User: The target is an outer membrane protein from Aliarcobacter butzleri, or possibly one domain of it.

Target sequence: MKKTLLKLTTATFLVATMAQAEMVLSVQGTNVEYMNENANGVGISWGFEKTLENKIYSSITFDFDYADIKNQALTGYSGNLKLGYSPLKDLNIYAIGSALTQSYNTTAYGFGYGGGISYNITNSIGLQAEYKTHTMTANSYEYDTSIATAGLKYSF

Starting minibinder, 82 residues: SHKKEGLLIGLSFIKGAAKAMGVSSEEFDEKMDAAIEGLENNELEPLYEAAEYLKENADSPVTVPNYVAFMLILQQFEEELN

Co-folded model of the target and the binder:
């Protein structure tokens, strides 16, 4: 299989595996570490999640976050793949693979990883906390950025 | 059902994220607005048209995830209409 066809097939497979998943929306408080500064902000996450009968947890989410540093916007948009385990009812523990676009004057993008935990309080409402770190490339330099999030998760 | 409202939120998220990250355009907004209206009216054709547009323009770290997100929405919406 050619590399291009394999990549396209992989994307199609991921979409198909989420077809029967629950939609989730999270509203989060955030702390972003950027260039030795820490900024508090807000985030919104939308996506899908599924827990199989064998307790494997998977999710794909798209996250937007916003914070201010020195009265200037620090924004992020990420695509996230989450894979983990549901060791107890309503509890999920997972690793995150992530691609991030981040903007503060200039735009950078990179890849990262992290982990998270969620707990469903009801069938529709849960708590979620995550931590991710990315290695970013701007035109002429590289840097690391980290984000911690905590918030409410709503399942449709 | 709440699922349709969630799908509408998803479309709004895609449109808003593109604007916030500076990659939206008049044509993108028109396709997303048509898709939103199509979903509200239970019509698939505007979503198929938006999907083709997004596929042809999925060439950046923002537009590729947007295309994936949109295809997830389209798949769920097709299931709702069956």
């Amino acid at each position: 299989m050619k590399k291009t066809l394999l990549k396209l097939t992989t994307a199609t497979f991921l979409v198909a595996t989420m077809a029967q998943a629950e939609m989730v929306l999270s509203v989060q408080g955030t702390n972003v570490e950027y260039m030795n500064e820490n900024a508090n902000g807000v985030g919104i996450s939308w996506g899908f999640e599924k827990t199989l009968e064998n307790k494997i947890y998977s999710s794909i989410t798209f996250d937007f976050d916003y914070a201010d540093i020195k009265n200037q916007a620090l924004t992020g948009y990420s695509g996230n793949l989450k894979l983990g385990y549901s060791p107890l009812k309503d509890l999920n523990i997972y690793a995150i693979g992530s691609a991030l676009t981040q903007s503060y004057n200039t735009t950078a993008y990179g890849f990262g990883y992290g982990g998270g935990i969620s707990y469903n309080i009801t069938n529709s409402i849960g708590l979620q906390a995550e931590y991710k770190t990315h290695t970013m490339t701007a035109n002429s330099y590289e840097y690391d950025t980290s984000i911690a999030t905590a918030g409410l998760k709503y399942s449709f | 059902s709440h699922k349709k409202e969630g799908l509408l939120i998803g479309l709004s998220f895609i449109k808003g994220a593109a604007k916030a990250m500076g990659v939206s355009s008049e044509e993108f907004d028109e396709k997303m607005d048509a898709a939103i209206e199509g979903l509200e009216n239970n019509e698939l054709e505007p979503l198929y048209e938006a999907a083709e547009y997004l596929k042809e323009n999925a060439d950046s770290p923002v537009t590729v995830p947007n295309y994936v997100a949109f295809m997830l929405i389209l798949q769920q919406f097709e299931e709702e209409l069956n």

Where does the binder sit?

Reply: Its helices 1 and 4 cover a largely hydrophobic strand surface, including target W46, F48, F62, F64 and Y77, and helix 4 also meets a target helix around V15. All structures and binding effects discussed here are computed, and none is measured. Each mutant is made from, and compared with, the best design so far, the incumbent.

User: What happens with G6A, S60T, N66L and A69V?

Reply: Predicted binding is greatly reduced. On helix 4, L66 touches target F62 but cannot make asparagine's hydrogen bond to target Y77, while V69 spreads onto target W46 and I60. Binder A6 sits closer against the target, T60 grazes target K7, and the pose shifts. The lost bond or the added bulk may be responsible.

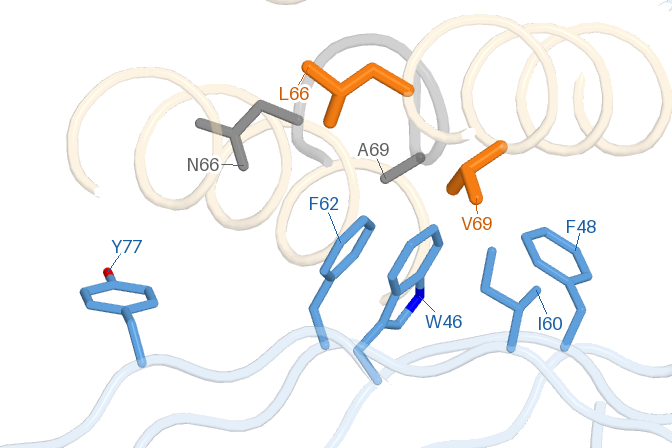
Binder A69V and N66L are shown near target W46, F62 and Y77, with old side chains gray, new ones orange and target residues blue. Each close-up shows one of several predicted models, with close polar atoms joined by dashes; the text goes by what most predictions agree on, which may be fewer bonds.

User: And K3T, A17M, M21D and V62E?

Reply: The calculation strongly disfavors this mutant and finds no reliable placement for it. Binder M21 and V62 originally lie against target Y77 and T101. Burying carboxylates there is plausibly costly, though the effect cannot be separated from the other replacements.

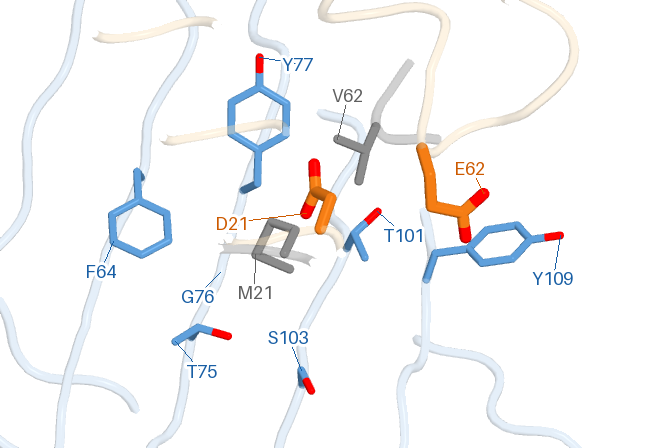
Binder M21D and V62E are overlaid on the earlier pose near target F64, Y77 and T101.

User: What about F13T, I73L, Q75A and Q76M?

Reply: They are predicted to impair binding severely, leaving the pose uncertain. Binder F13 normally nestles among target I44, W46, F62, F64 and Y77, a space threonine probably cannot fill. Q76M also removes an amide that hydrogen-bonds to the target backbone at M18 and A19. Either loss could matter.

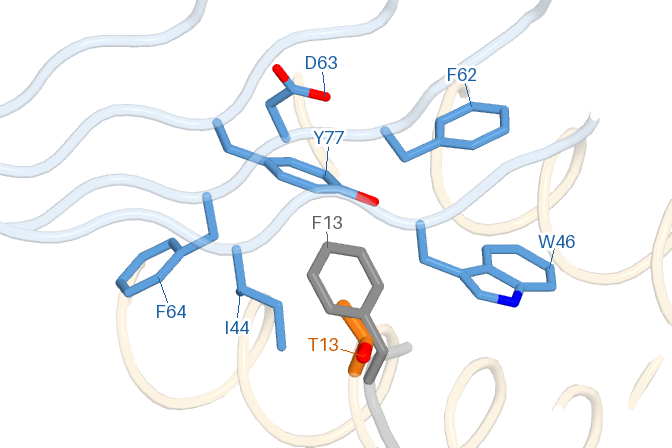
Binder F13T is shown among target W46, F62, F64 and Y77.

User: How do A20N, V62T, A69M and I73R fare?

Reply: Predicted binding is sharply reduced, with no dependable pose. In the incumbent, A20 meets target F64, V62 meets target Y77, and I73 meets target W46. These aromatic partners may be poorly served by polar or charged replacements, and binder M69 may crowd target F62.

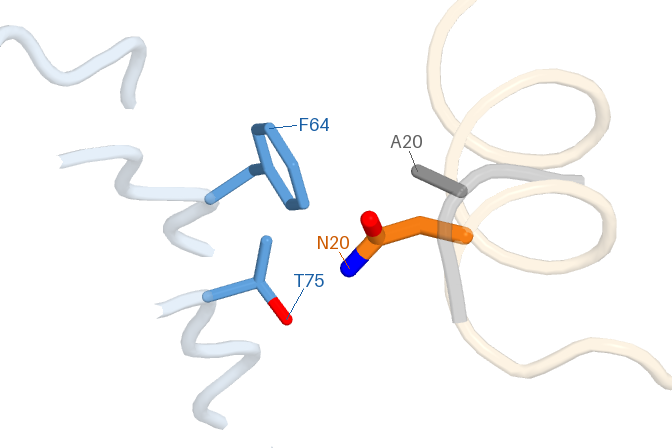
Binder A20N is overlaid on the earlier pose beside target F64 and T75.

User: What does L72W do alone?

Reply: It is strongly disfavored, and the binder can no longer be placed with confidence. Binder L72, on helix 4, fits between target V15 and the strand residues F48, I60 and F62. Tryptophan is also hydrophobic, so its size and rigid shape are the likely problem.

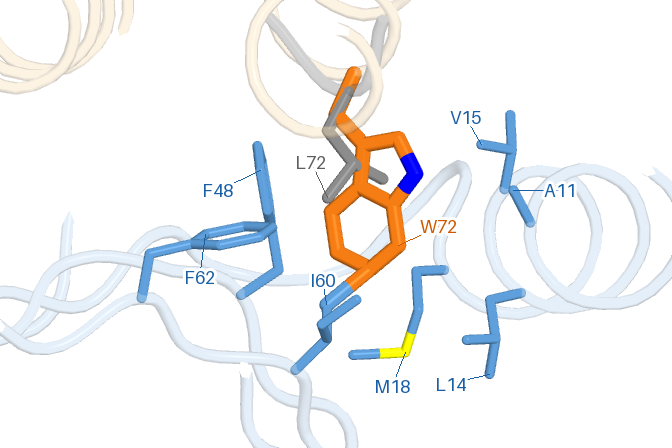
Binder L72W is shown among target V15, F48, I60 and F62.

User: And A17T?

Reply: Predicted binding is improved, and this mutant becomes the incumbent. On helix 1, alanine touches target Y77, whereas threonine meets target F62. A small branched side chain may fill the space beside these rings more fully. The gain comes despite binder Q76 losing its hydrogen bond to the backbone of target A19.

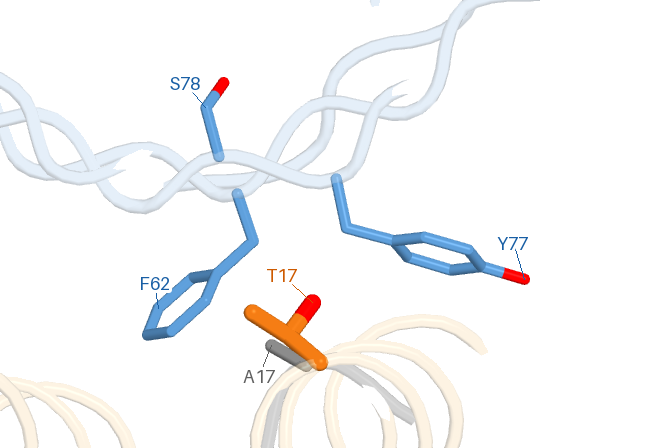
Binder A17T is shown near target F62 and Y77, with the old binder overlaid on the new pose.

User: What follows from K3R, G10S, P65I and E79W?

Reply: Predicted binding is greatly reduced. Each new side chain finds a partner: R3 bonds to the backbone of target A21, S10 meets target W46, I65 reaches target Y77 and S78, and W79 rests on target Q20. However, the pose shifts, separating binder F13 from target F62 and binder I9 from target L25. Those losses may outweigh the additions.

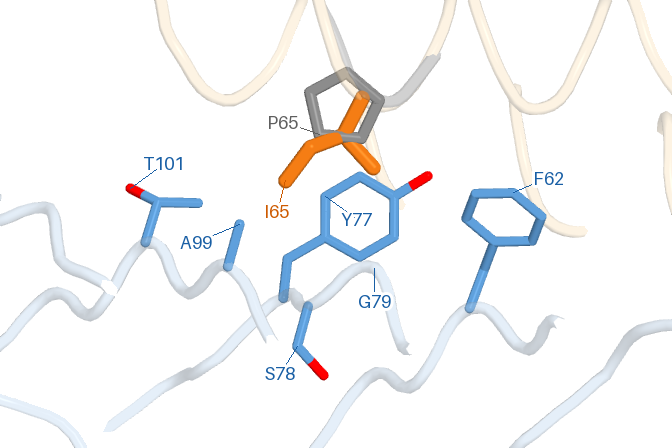
Binder P65I is shown near target F62, Y77 and S78, with the old binder overlaid on the new pose.

User: What about E79I?

Reply: Predicted binding is essentially unchanged, so the incumbent stays. Binder E79, near the end of helix 4, hydrogen-bonds to target Q20, while isoleucine finds no lasting partner. That bond seems to contribute little, perhaps because water competes for it.

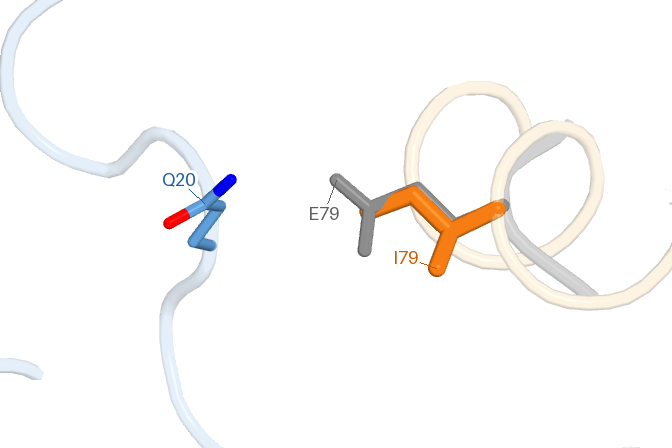
Binder E79I is shown beside target Q20.

User: And H2K, K55E, P61L and P65M?

Reply: The calculation favors this mutant, and all four replacements join A17T in the incumbent. The prolines of helix 4 only skim the target, but L61 reaches target A99 and L100, and M65 lies across target F62, Y77, S78 and G79. Binder K2 hydrogen-bonds to target S124 and touches Y154 and F156, while position 55 trades target L8 for T4 and K7. Fuller hydrophobic packing and a more regular helix are plausible causes, but no single replacement can take the credit.

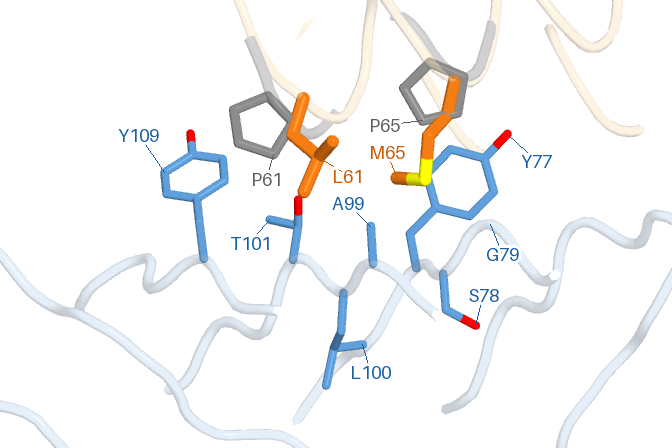
Binder P65M and P61L are shown near target Y77, A99 and L100, with the old binder overlaid on the new pose.

User: How does I9M compare?

Reply: Predicted binding is about the same, and I9 is kept. On helix 1, methionine retains target L25 but loses F156. The pose shifts, bringing binder I14 and T17 against target F62, so gains and losses may cancel.

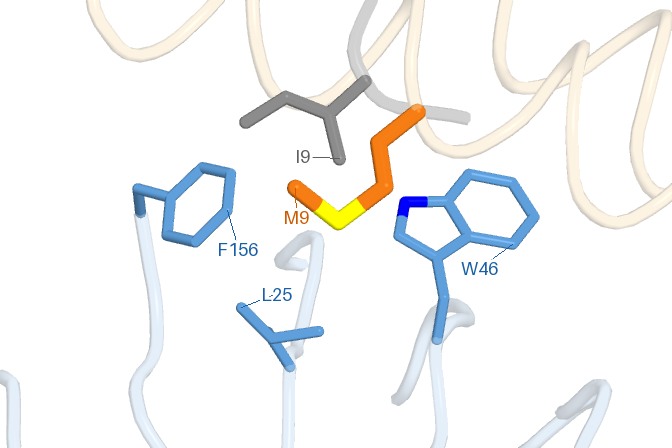
Binder I9M is shown near target L25, W46 and F156.

User: What about the reversal E55K?

Reply: The calculation has no clear preference, so E55 stays. Lysine on helix 3 returns to target L8, leaving T4 and K7, and the pose shifts. This suggests that K55E contributes little to the preceding improvement.

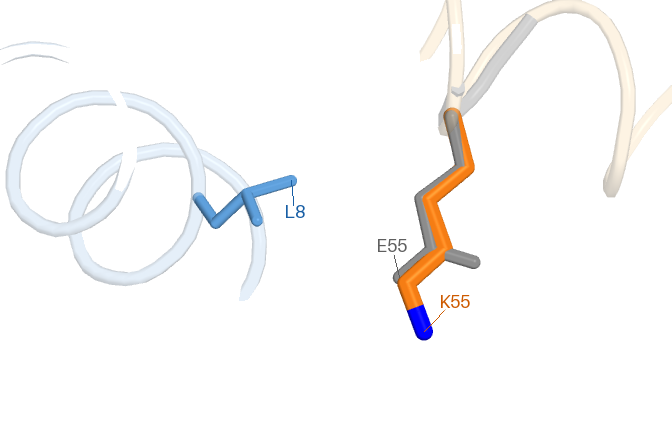
Binder E55K is shown beside target L8, with the old binder overlaid on the new pose.

User: And M65Y?

Reply: It is predicted to impair binding. Tyrosine keeps methionine's partners and adds a hydrogen bond to the backbone of target A99. Yet binder N66 loses its packing against target Y77, and binder L72 loses target F62. The rigid ring may disturb neighbors that flexible methionine accommodates.

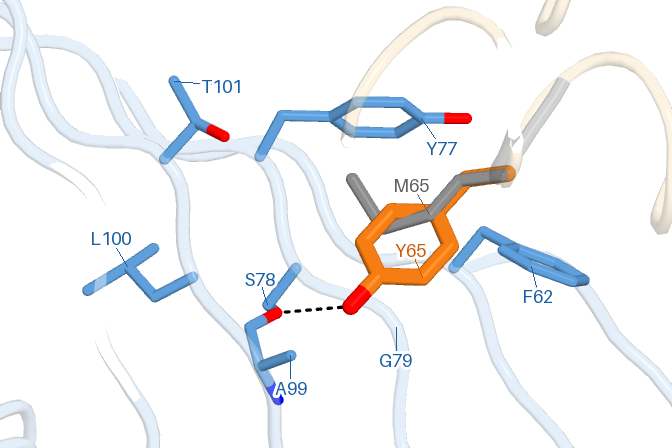
Binder M65Y is shown near target F62, Y77 and A99.

User: What do L7I, A20S, I73K and E79Y do?

Reply: Predicted binding is greatly reduced, and no trustworthy pose emerges. Binder L7, A20 and I73 normally cover target M23, F64 and W46, respectively. As in the mutant containing A20N and I73R, positions 20 and 73 turn polar together, which suggests that at least one prefers a nonpolar side chain.

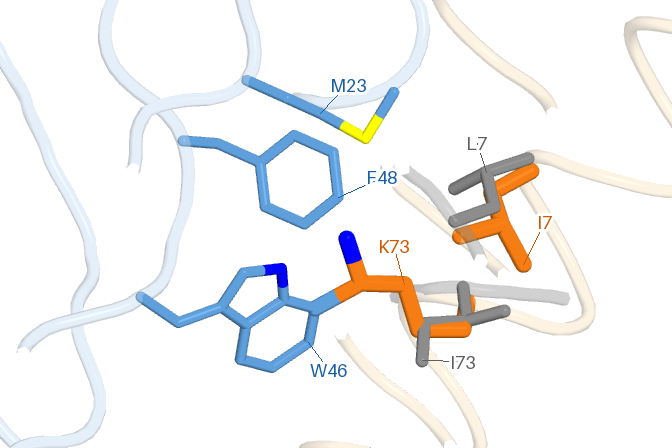
Binder I73K and L7I are shown near target M23, W46 and F48.

User: What about E79W by itself?

Reply: Predicted binding is effectively unchanged, and E79 remains. Glutamate only brushes target A19 and Q20 in this incumbent, while tryptophan rests against Q20. This peripheral position appears to tolerate very different side chains.

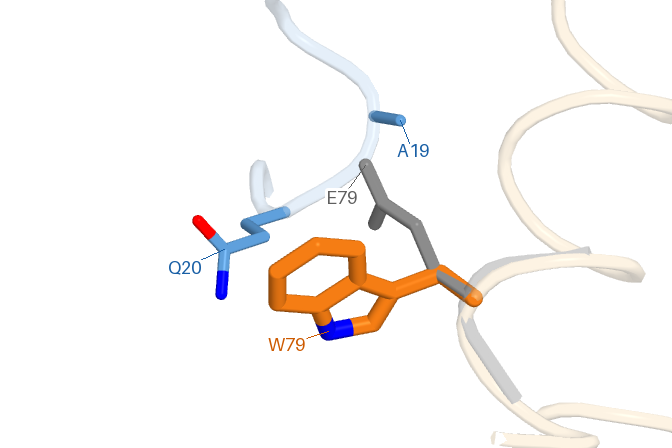
Binder E79W is shown beside target A19 and Q20.

User: How about G6P, A69E, M71F and L72F?

Reply: This mutant is disfavored by the calculation. Binder E69 gains a hydrogen bond to target Y77 but puts a charge against W46 and F62. Binder F72 gains target L14 while losing V15 and F62, and binder F71 settles on target A11 and V15. Binder P6 meets target M23 and F156 but may strain helix 1. Charge burial, altered packing and helix strain could all contribute.

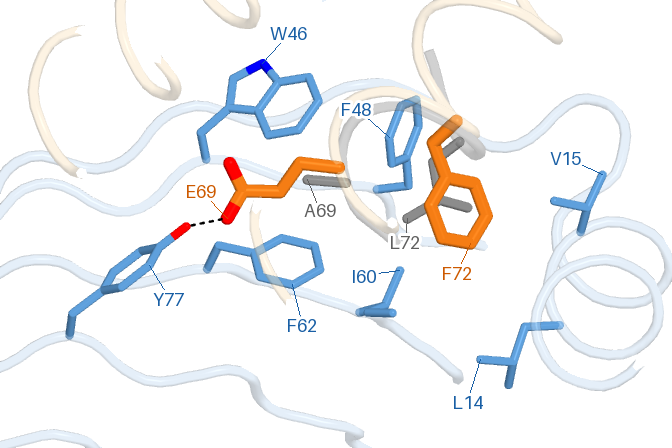
Binder L72F and A69E are shown near target V15, W46, F62 and Y77.

User: And L7D, I73V, Q75F and Q76E?

Reply: Predicted binding is reduced. Binder Q75 and Q76 hydrogen-bond to the backbone of target V15 and M18, and both bonds vanish as the pose shifts. Neither phenylalanine nor charged glutamate has a side-chain donor, which may explain part of the loss. Binder D7 also largely withdraws from target M23, although V73 keeps target W46 and adds F48.

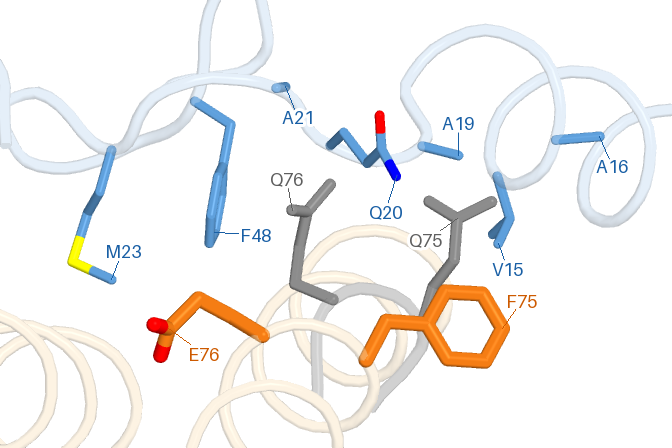
Binder Q75F and Q76E are shown near target V15, A19, M23 and F48.

User: What does I9A do?

Reply: It leaves predicted binding roughly unchanged, so the incumbent stands. Alanine gives up target L25 and scarcely reaches F156, but binder E5 now meets target F156 and binder K3 meets target M23. Neighbors on helix 1 seem able to compensate.

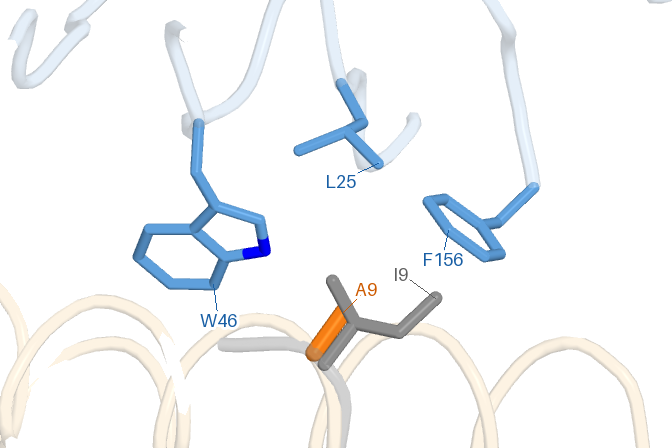
Binder I9A is shown near target L25, W46 and F156.

User: And G6A, L61P, N66L and L72I?

Reply: Together they are predicted to impair binding. Binder P61 leaves target A99 and L100 for F111, and L66 loses the hydrogen bond to target Y77. Binder I72 retains only target M18 and F48, and the pose shifts. Helix 4 probably fits less well, though the replacements cannot be judged separately.

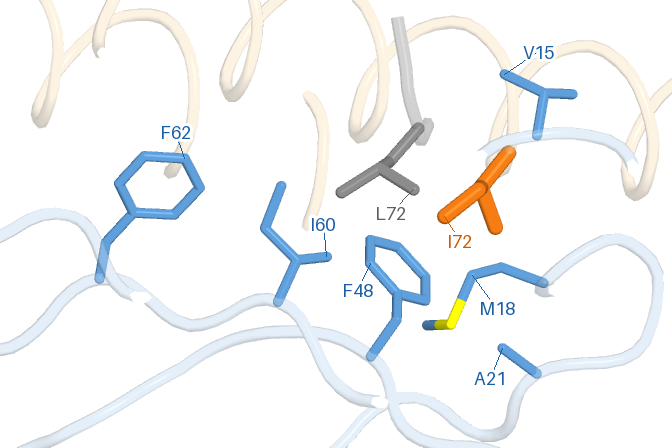
Binder L72I is shown among target V15, M18, F48, I60 and F62.

User: Which design is best overall?

Reply: The calculation favors the one carrying H2K, A17T, K55E, P61L and P65M. Its predicted binding is improved over the start, and its interface is modelled with confidence.

Final sequence: SKKKEGLLIGLSFIKGTAKAMGVSSEEFDEKMDAAIEGLENNELEPLYEAAEYLEENADSLVTVMNYVAFMLILQQFEEELN

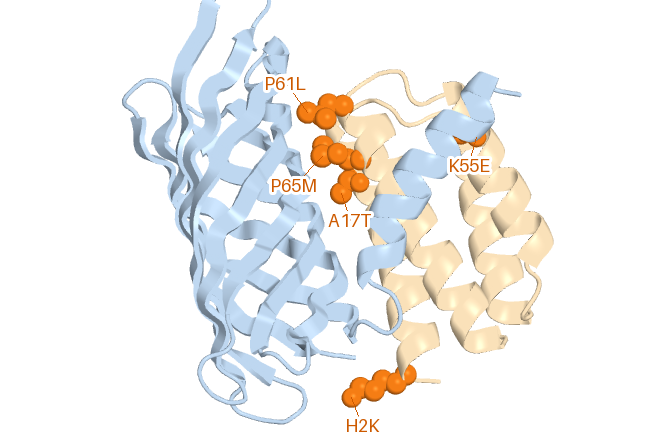
The whole final complex is shown with the target pale blue, the binder pale orange and side chains that differ from the start as orange spheres.

User: What does this target want from a binder?

Reply: The predictions favor closely fitted, mostly nonpolar side chains over its aromatic strands. On binder helix 1, that means aromatic F13, supported by L7, A20 and M21, and threonine at 17, which finally rests against target F64 and Y77. On helix 4, it means leucine at 72, flexible methionine at 65, and aliphatic L61, V62, A69 and I73. The amides of binder N66, Q75 and Q76 supply hydrogen bonds to target Y77 and the target backbone. Single replacements support the choices at 17, 65 and 72; the rest are inferred from contacts and combined changes.

Binder positions 9, 55 and 79 tolerate the single replacements tried. The predictions disfavor tryptophan at 72 and tyrosine at 65, along with combinations that shrink F13, remove those amides or put charges against the aromatic surface. Added contacts do not reliably improve predicted binding when central ones are lost in exchange.